# A minibinder against a DUF721 domain-containing protein

The target is a DUF721 domain-containing protein from an Actinomycetota bacterium.

Target sequence: MEMLGQTLKETLEKIGLEITYEVNLLQTKWEEVVGKNAAKNSRPMTIKNRILIVETSSPAWSHRLTMMKKEILDKAIVGEEKLKDVRFTASLPTKKAINS

Starting binder sequence: SLYKERLRVLVGFAAILKGYPSGKGKDLEKKLKDIQKKMQENTKDAIEKKKVKKKLMEELFNLIKEFVEKSGDKEIIEKFNKLVGQQ

In silico complex, binder last:
Amino acid sequence: MEMLGQTLKETLEKIGLEITYEVNLLQTKWEEVVGKNAAKNSRPMTIKNRILIVETSSPAWSHRLTMMKKEILDKAIVGEEKLKDVRFTASLPTKKAINS
Amino acid sequence: SLYKERLRVLVGFAAILKGYPSGKGKDLEKKLKDIQKKMQENTKDAIEKKKVKKKLMEELFNLIKEFVEKSGDKEIIEKFNKLVGQQ
């Protein structure tokens, strides 16, 4: 037997959800997780199936952060369920052009 | 934003309806399924997909508002109005 609450929840999930509280929280604490220089060159973008997707400014940063994967996963505590994995993709524009 | 505010209200209302049998809201249940199908069928490009999401959120909010208003259920009406007023 189906309940209207479950159907409404499913409908909301299919319309689309904005970036979750978890990603927003992780963006806020990202420097603590990866360190100052890495944080300037990477950004958590989304979580899918408990896999964190991080964009970086270069393939070199993606490689370096991949080598830190275990440490990153241990520090990226954003909810009750732990992240399964983190993946890095060099697709973030460099921050040199932004100037703080 | 209006989109975020409506999403918050609707998520809270889904919890209120957790124990509400679909048989008592058959018309709403069908319309909810129709919205799910519309969203799955509209995937062509990013700009159009965003417009469809916004339109379907508005449709969904109005459907729920009508359901609440026509329910005759004081508990549901009061709880929904409280969610809306928390803005």

All structures and binding effects described here come from computational prediction, not laboratory measurement.

## The binder's helical surfaces

Benchmarked against the starting design, the L17W/L32H/Q36T variant ranks lower for predicted binding. It puts a bulky indole on binder helix 1, and on helix 2 trades a leucine for a polar ring and shortens a polar side chain. Neither design docks convincingly, so contacts cannot explain the decline. The starting design remains the incumbent.

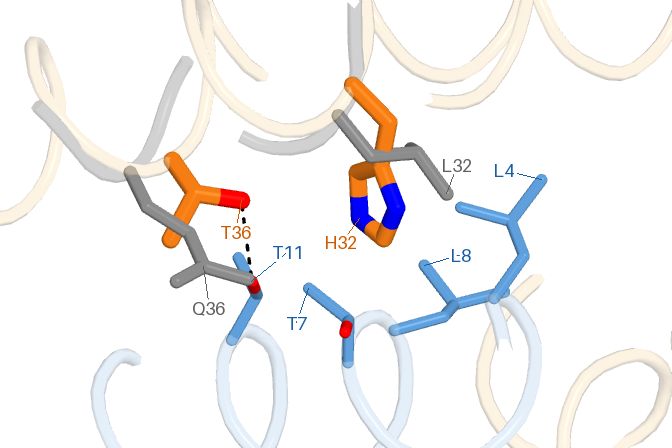
L32H and Q36T near target L4, T7, L8 and T11, with the old binder overlaid on the new pose, old side chains in gray, new ones in orange and target residues in blue. Dashes in these pictures mark polar contacts in a single prediction; a bond that most other predictions lack is treated as absent in the text.

K4D seems to leave predicted affinity intact. It reverses a charge near the beginning of helix 1, but the binder still lacks a reliable placement, and the substitution is dropped.

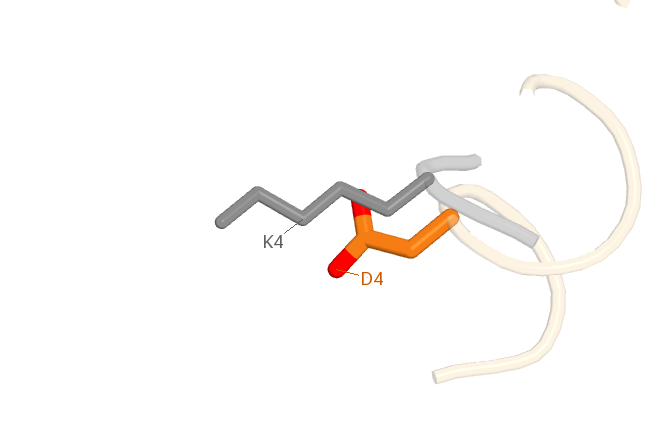
K4D, with the old binder overlaid on the new pose and no target residue near enough to draw.

For the M57F variant, modelled binding probably persists unchanged. The new ring on helix 3 only grazes target L12 and I15. These are suitably nonpolar partners, but so light a touch apparently adds little, and M57 stays.

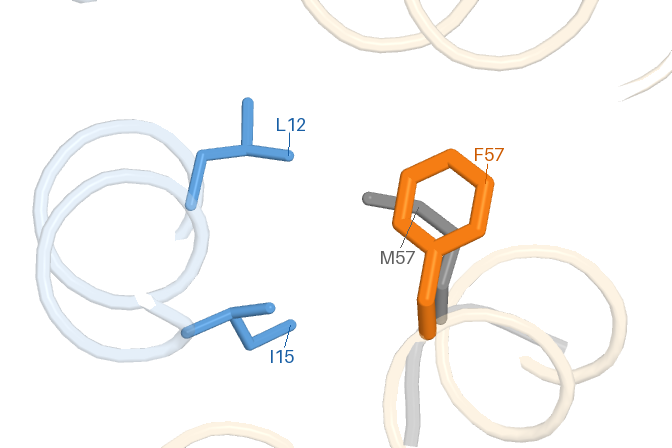
M57F beside target L12 and I15, with the old binder overlaid on the new pose.

Our model suggests that L7F/K33H has little effect on recognition of the target. Binder F7, on helix 1, rests against target L12, G16 and I19, while binder H33, on helix 2, meets target T7. These contacts bring no clear advantage, and neither substitution is kept.

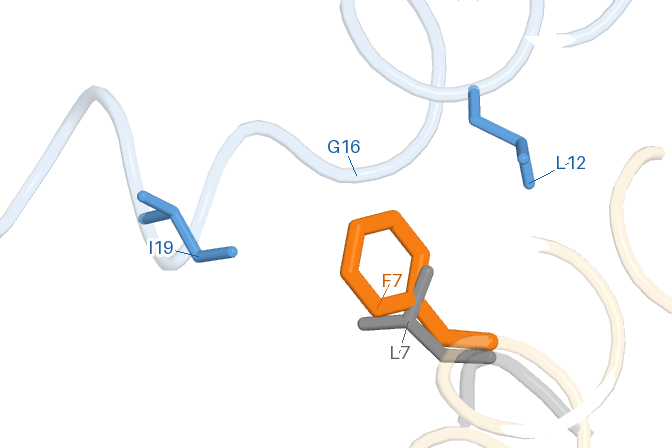
L7F among target L12, G16 and I19, with the old binder overlaid on the new pose.

Set against the incumbent, the K4D/V11A variant ranks about equally for predicted binding. Trimming a valine from helix 1 alongside the charge reversal leaves the docking uncertain, so the result says little about either position. The incumbent stands.

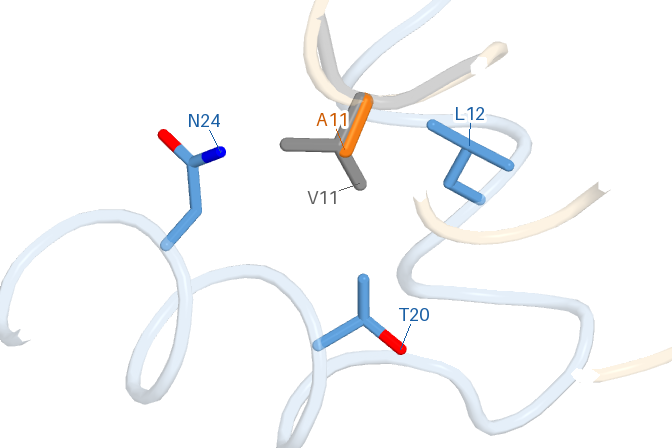
V11A near target L12, T20 and N24, with the old binder overlaid on the new pose.

L7Q/L32M seems to enhance predicted affinity. The binder now has a defined placement, in which its Q7 lies against target L17 and hydrogen bonds to the backbone of target E18, while its M32 packs against target T7 and L8. Glutamine can satisfy an exposed loop backbone as leucine cannot, and flexible methionine can mould itself to a helix surface. Either could be responsible, and both enter the new incumbent.

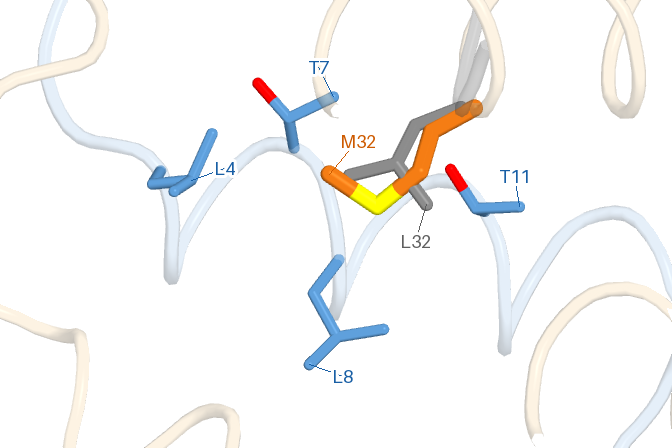
L32M beside target L4, T7, L8 and T11, with the old binder overlaid on the new pose.

## Around target E18 and L4

For the K4R/K53E variant, computed binding probably stays about the same. Binder K4 only brushes target E18, whereas R4 forms a salt bridge with it. On helix 3, E53 packs against target I15 just as K53 does. Elsewhere, binder R8 no longer sits near the like-charged target R43, but binder L28 and L83 lose their packing on target L4 and T28, respectively. Gains and losses may cancel, and the pair is set aside.

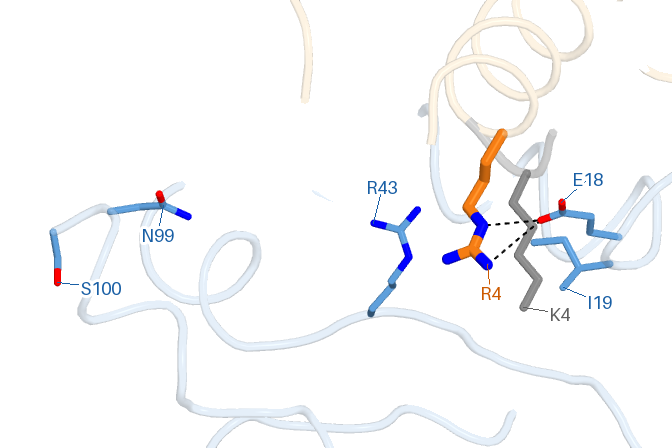
K4R with target E18, I19 and R43.

Our model suggests that S22T/F67R leaves recognition of the target essentially unaffected. In the binder's loop, S22 hydrogen bonds to the backbone of target E2, whereas T22 only skims target E2 and L4. On helix 3, R67 gives up the phenylalanine's packing on target L4. New polar links, from binder E29 to target T7 and binder K33 to target E10, may offset these and neighbouring losses. Neither substitution is retained.

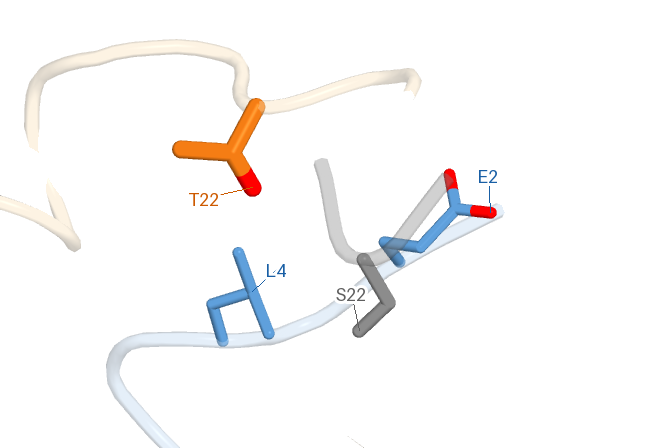
S22T near target E2 and L4, with the old binder overlaid on the new pose.

Compared with the incumbent, the K4R/L17V/I35M variant ranks higher for predicted binding. Binder R4 again pairs with target E18 and now packs against target E18 and I19. Binder V17 preserves the leucine's packing on target L4 and its backbone hydrogen bond with target G5, while binder M35 keeps contact with target T11 but loses target I15. A salt bridge also appears between binder E5 and target R43. All three substitutions carry forward, with no way to apportion the credit.

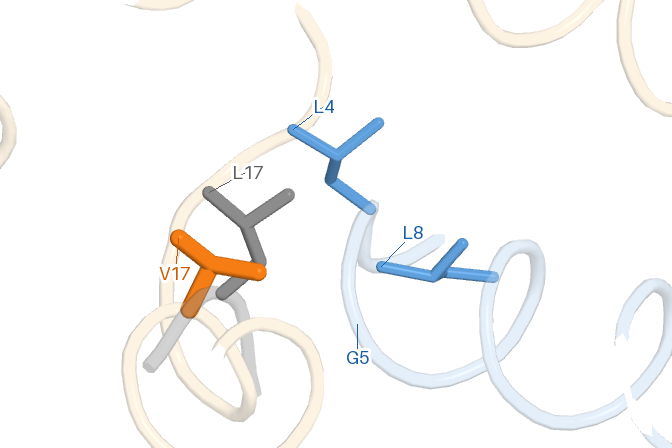
L17V beside target L4, G5 and L8.

## Near target E2 and T7

E29D/L60Q seems to diminish predicted affinity sharply, and the binder loses its defined placement. In the incumbent, binder E29 hydrogen bonds to target T7, and binder L60 nestles among target L8, T11, L12 and I15. Aspartate may be too short for the first role, and a polar amide is a poor match for the largely hydrophobic setting of the second. Both are discarded.

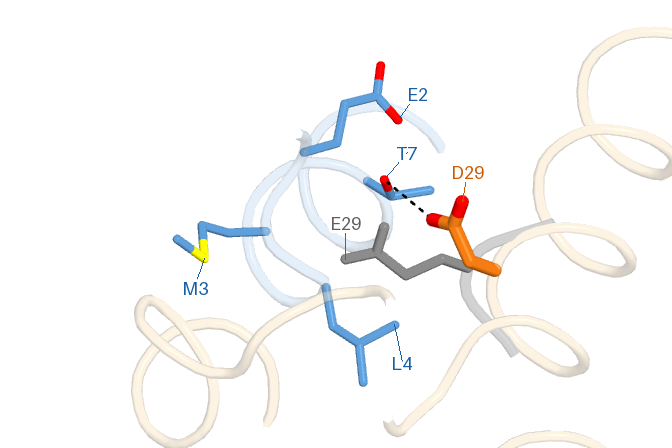
E29D near target E2, M3, L4 and T7.

For the A15E/K33R variant, modelled binding probably improves. Binder A15 scarcely reaches target Y21 and L25, but the longer E15 packs on both and hydrogen bonds to the tyrosine. Binder R33 keeps the lysine's salt bridge with target E2 while losing contact with target T7. The added reach at position 15 is a plausible cause, though it is not tested alone. This variant becomes the incumbent.

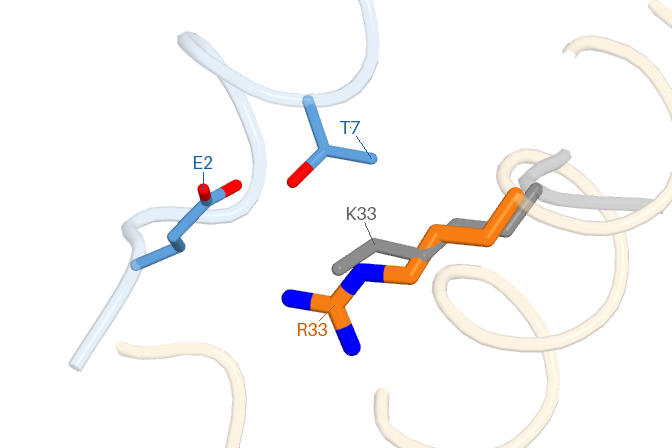
K33R with target E2 and T7.

Our model suggests that E29H enhances recognition of the target. Binder E29 hydrogen bonds to target T7 but sits close to another negative charge, target E2. Histidine preserves the hydrogen bond and packs against both residues. The gain belongs to this lone substitution and probably reflects relief of repulsion without sacrifice of the polar contact. H29 is carried forward.

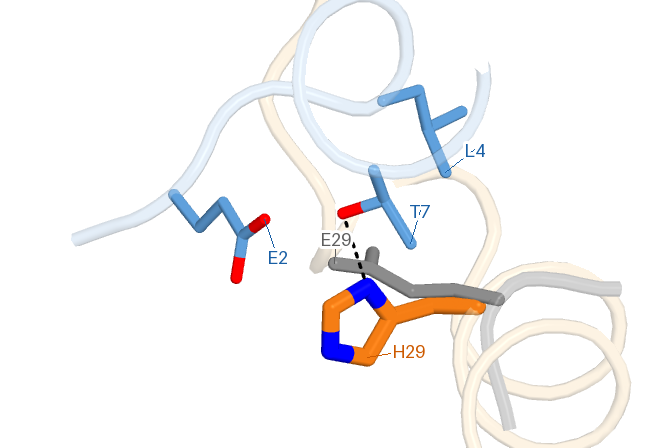
E29H with target E2, L4 and T7.

## The patch around target L8 and L12

Benchmarked against the incumbent, the A14D/H29Y variant ranks far lower for predicted binding. Binder A14 fits against target L8 and Y21. D14 adds contacts with target G5 and K9 and a hydrogen bond to Y21, but it brings a charge against the leucine, and binder E15 loses its own bond to that tyrosine. Binder Y29 still packs on target E2 and T7 but no longer hydrogen bonds to T7. Burying a carboxylate and losing that bond could both be costly, and the incumbent is kept.

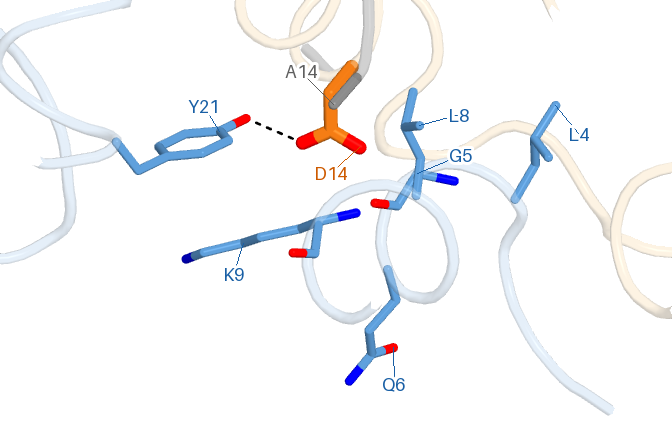
A14D among target G5, L8, K9 and Y21.

Q7I/L10W seems to reduce predicted affinity greatly. Binder I7 packs on target L17 and N24, but its side chain cannot replace the glutamine's hydrogen bond to the target E18 backbone. Binder W10 meets target L12, as the leucine does, yet binder M57 and L60 both lose contact with that residue. The large indole may hold helix 3 away from it. Neither substitution is adopted.

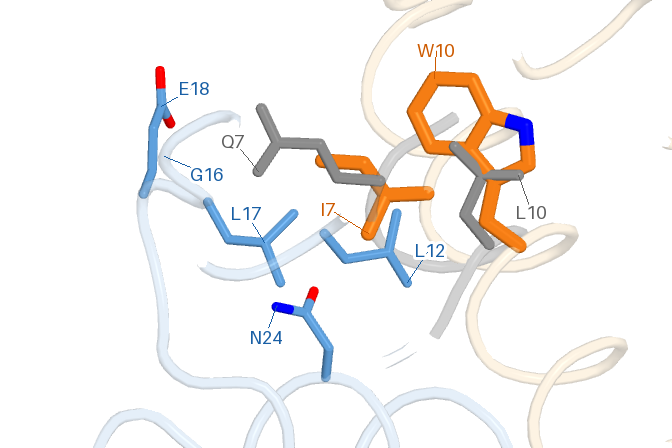
Q7I and L10W near target L12, G16, L17, E18 and N24.

For the R33Q/L60Y variant, computed binding probably deteriorates severely. Binder R33 forms salt bridges with target E2 and E10 in the incumbent, whereas neutral Q33 has no lasting partner. Binder Y60 extends the leucine's packing from target L8 and L12 to T11 and I15, and hydrogen bonds to the L8 backbone, but binder M35 loses target T11. Lost charge pairing, crowding by the ring, or both may outweigh the extra contacts. R33 and L60 remain.

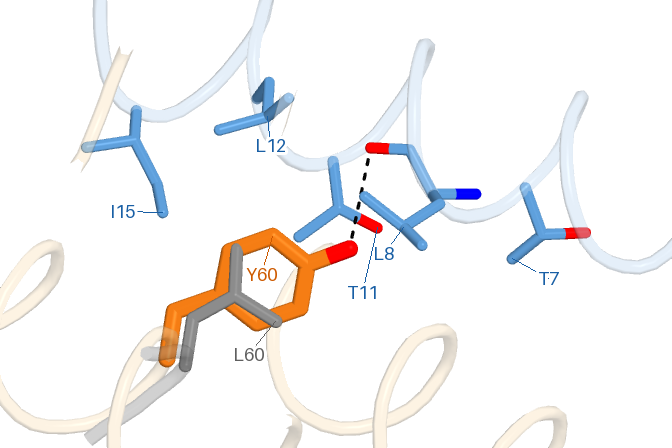
L60Y among target L8, T11, L12 and I15.

## The polar rim at target E18 and K14

Our model suggests that R4F/G85A strengthens recognition of the target. Binder R4 pairs with target E18 but lies near the positive target R43. F4 packs on E18 without that repulsion, and binder K53 takes over the salt bridge. A85, on helix 4, has no more lasting target contact than the glycine, although alanine generally stabilizes helices. The better charge arrangement is a likely but unproven explanation, and both substitutions join the incumbent.

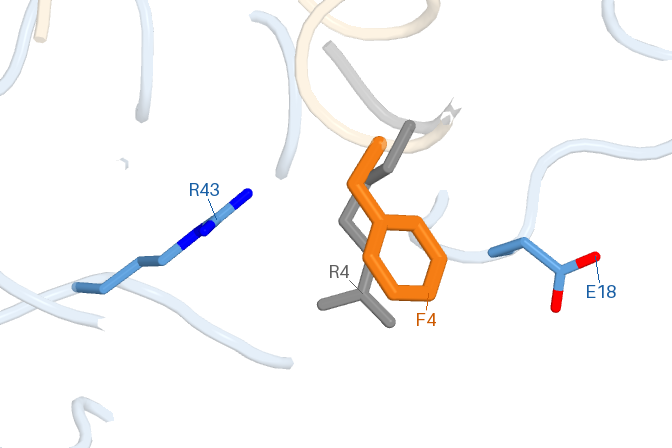
R4F with target E18 and R43.

Measured against the incumbent in the model, the V17S/Q36D variant ranks far lower for binding. Binder S17 keeps the valine's contacts with target L4 and G5 and adds a hydrogen bond to the G5 backbone, but offers the leucine less nonpolar surface. Binder D36 gains a salt bridge with target K14 while surrendering the glutamine's hydrogen bond and packing with target T11. Binder M32 and M35 also lose target L4 and T11, respectively. The new polar bonds apparently cannot repay the lost fit, and the pair is dropped.

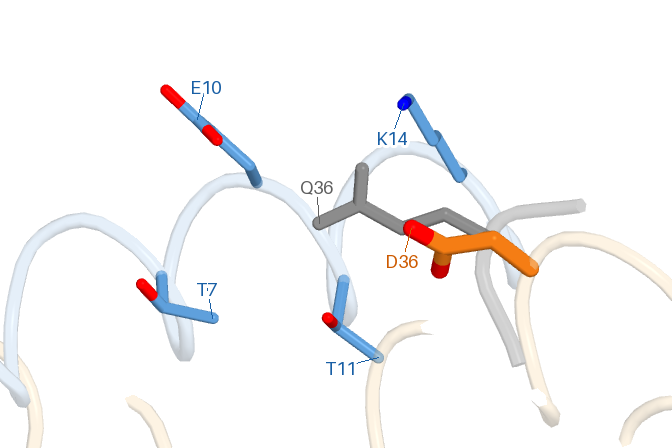
Q36D near target T7, E10, T11 and K14.

## The assembled interface

The best design is the incumbent produced by R4F/G85A. Relative to the start it carries K4F/L7Q/A15E/L17V/E29H/L32M/K33R/I35M/G85A, and it has far better predicted binding and a confidently modelled interface.

Final binder sequence: SLYFERQRVLVGFAEIVKGYPSGKGKDLHKKMRDMQKKMQENTKDAIEKKKVKKKLMEELFNLIKEFVEKSGDKEIIEKFNKLVAQQ

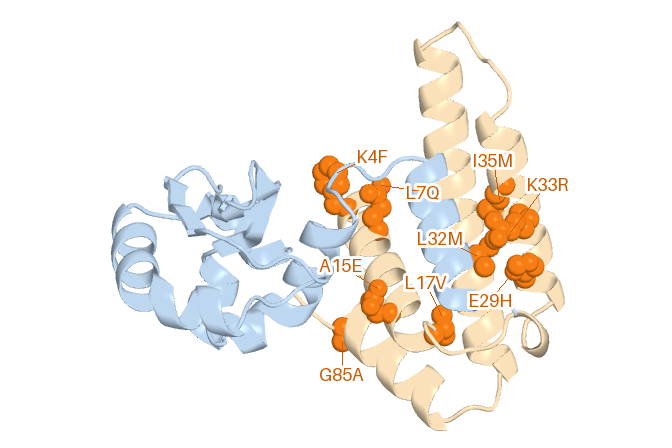
The whole final complex, with the target in pale blue, the binder in pale orange and side chains that differ from the start as orange spheres.

The predictions favor a nonpolar cover for target L4, L8, L12 and I15, supplied by binder L10, F13, A14, V17, M32, M57 and L60, with binder V11 lying against target L17, Y21 and L25. Small alanine at position 14 and medium-sized aliphatic side chains at 10, 17 and 60 appear to suit this core.

Around it, the model favors hydrogen-bonding side chains with enough reach: binder Q7 to the target E18 backbone, E15 to target Y21, H29 to target T7 and Q36 to target T11. Charges pair up at the rim, binder R33 with target E2 and E10, K53 with target E18 and E5 with target R43, while uncharged F4 lies against target E18.

The clearest thing to avoid is an acid at binder position 29, beside target E2. Less certainly, because these substitutions only come in combinations, the predictions disfavor polar or charged groups at binder positions 14, 17 and 60, bulky rings at 10 and 60, and giving up the polar contacts made from 7, 29, 33 and 36.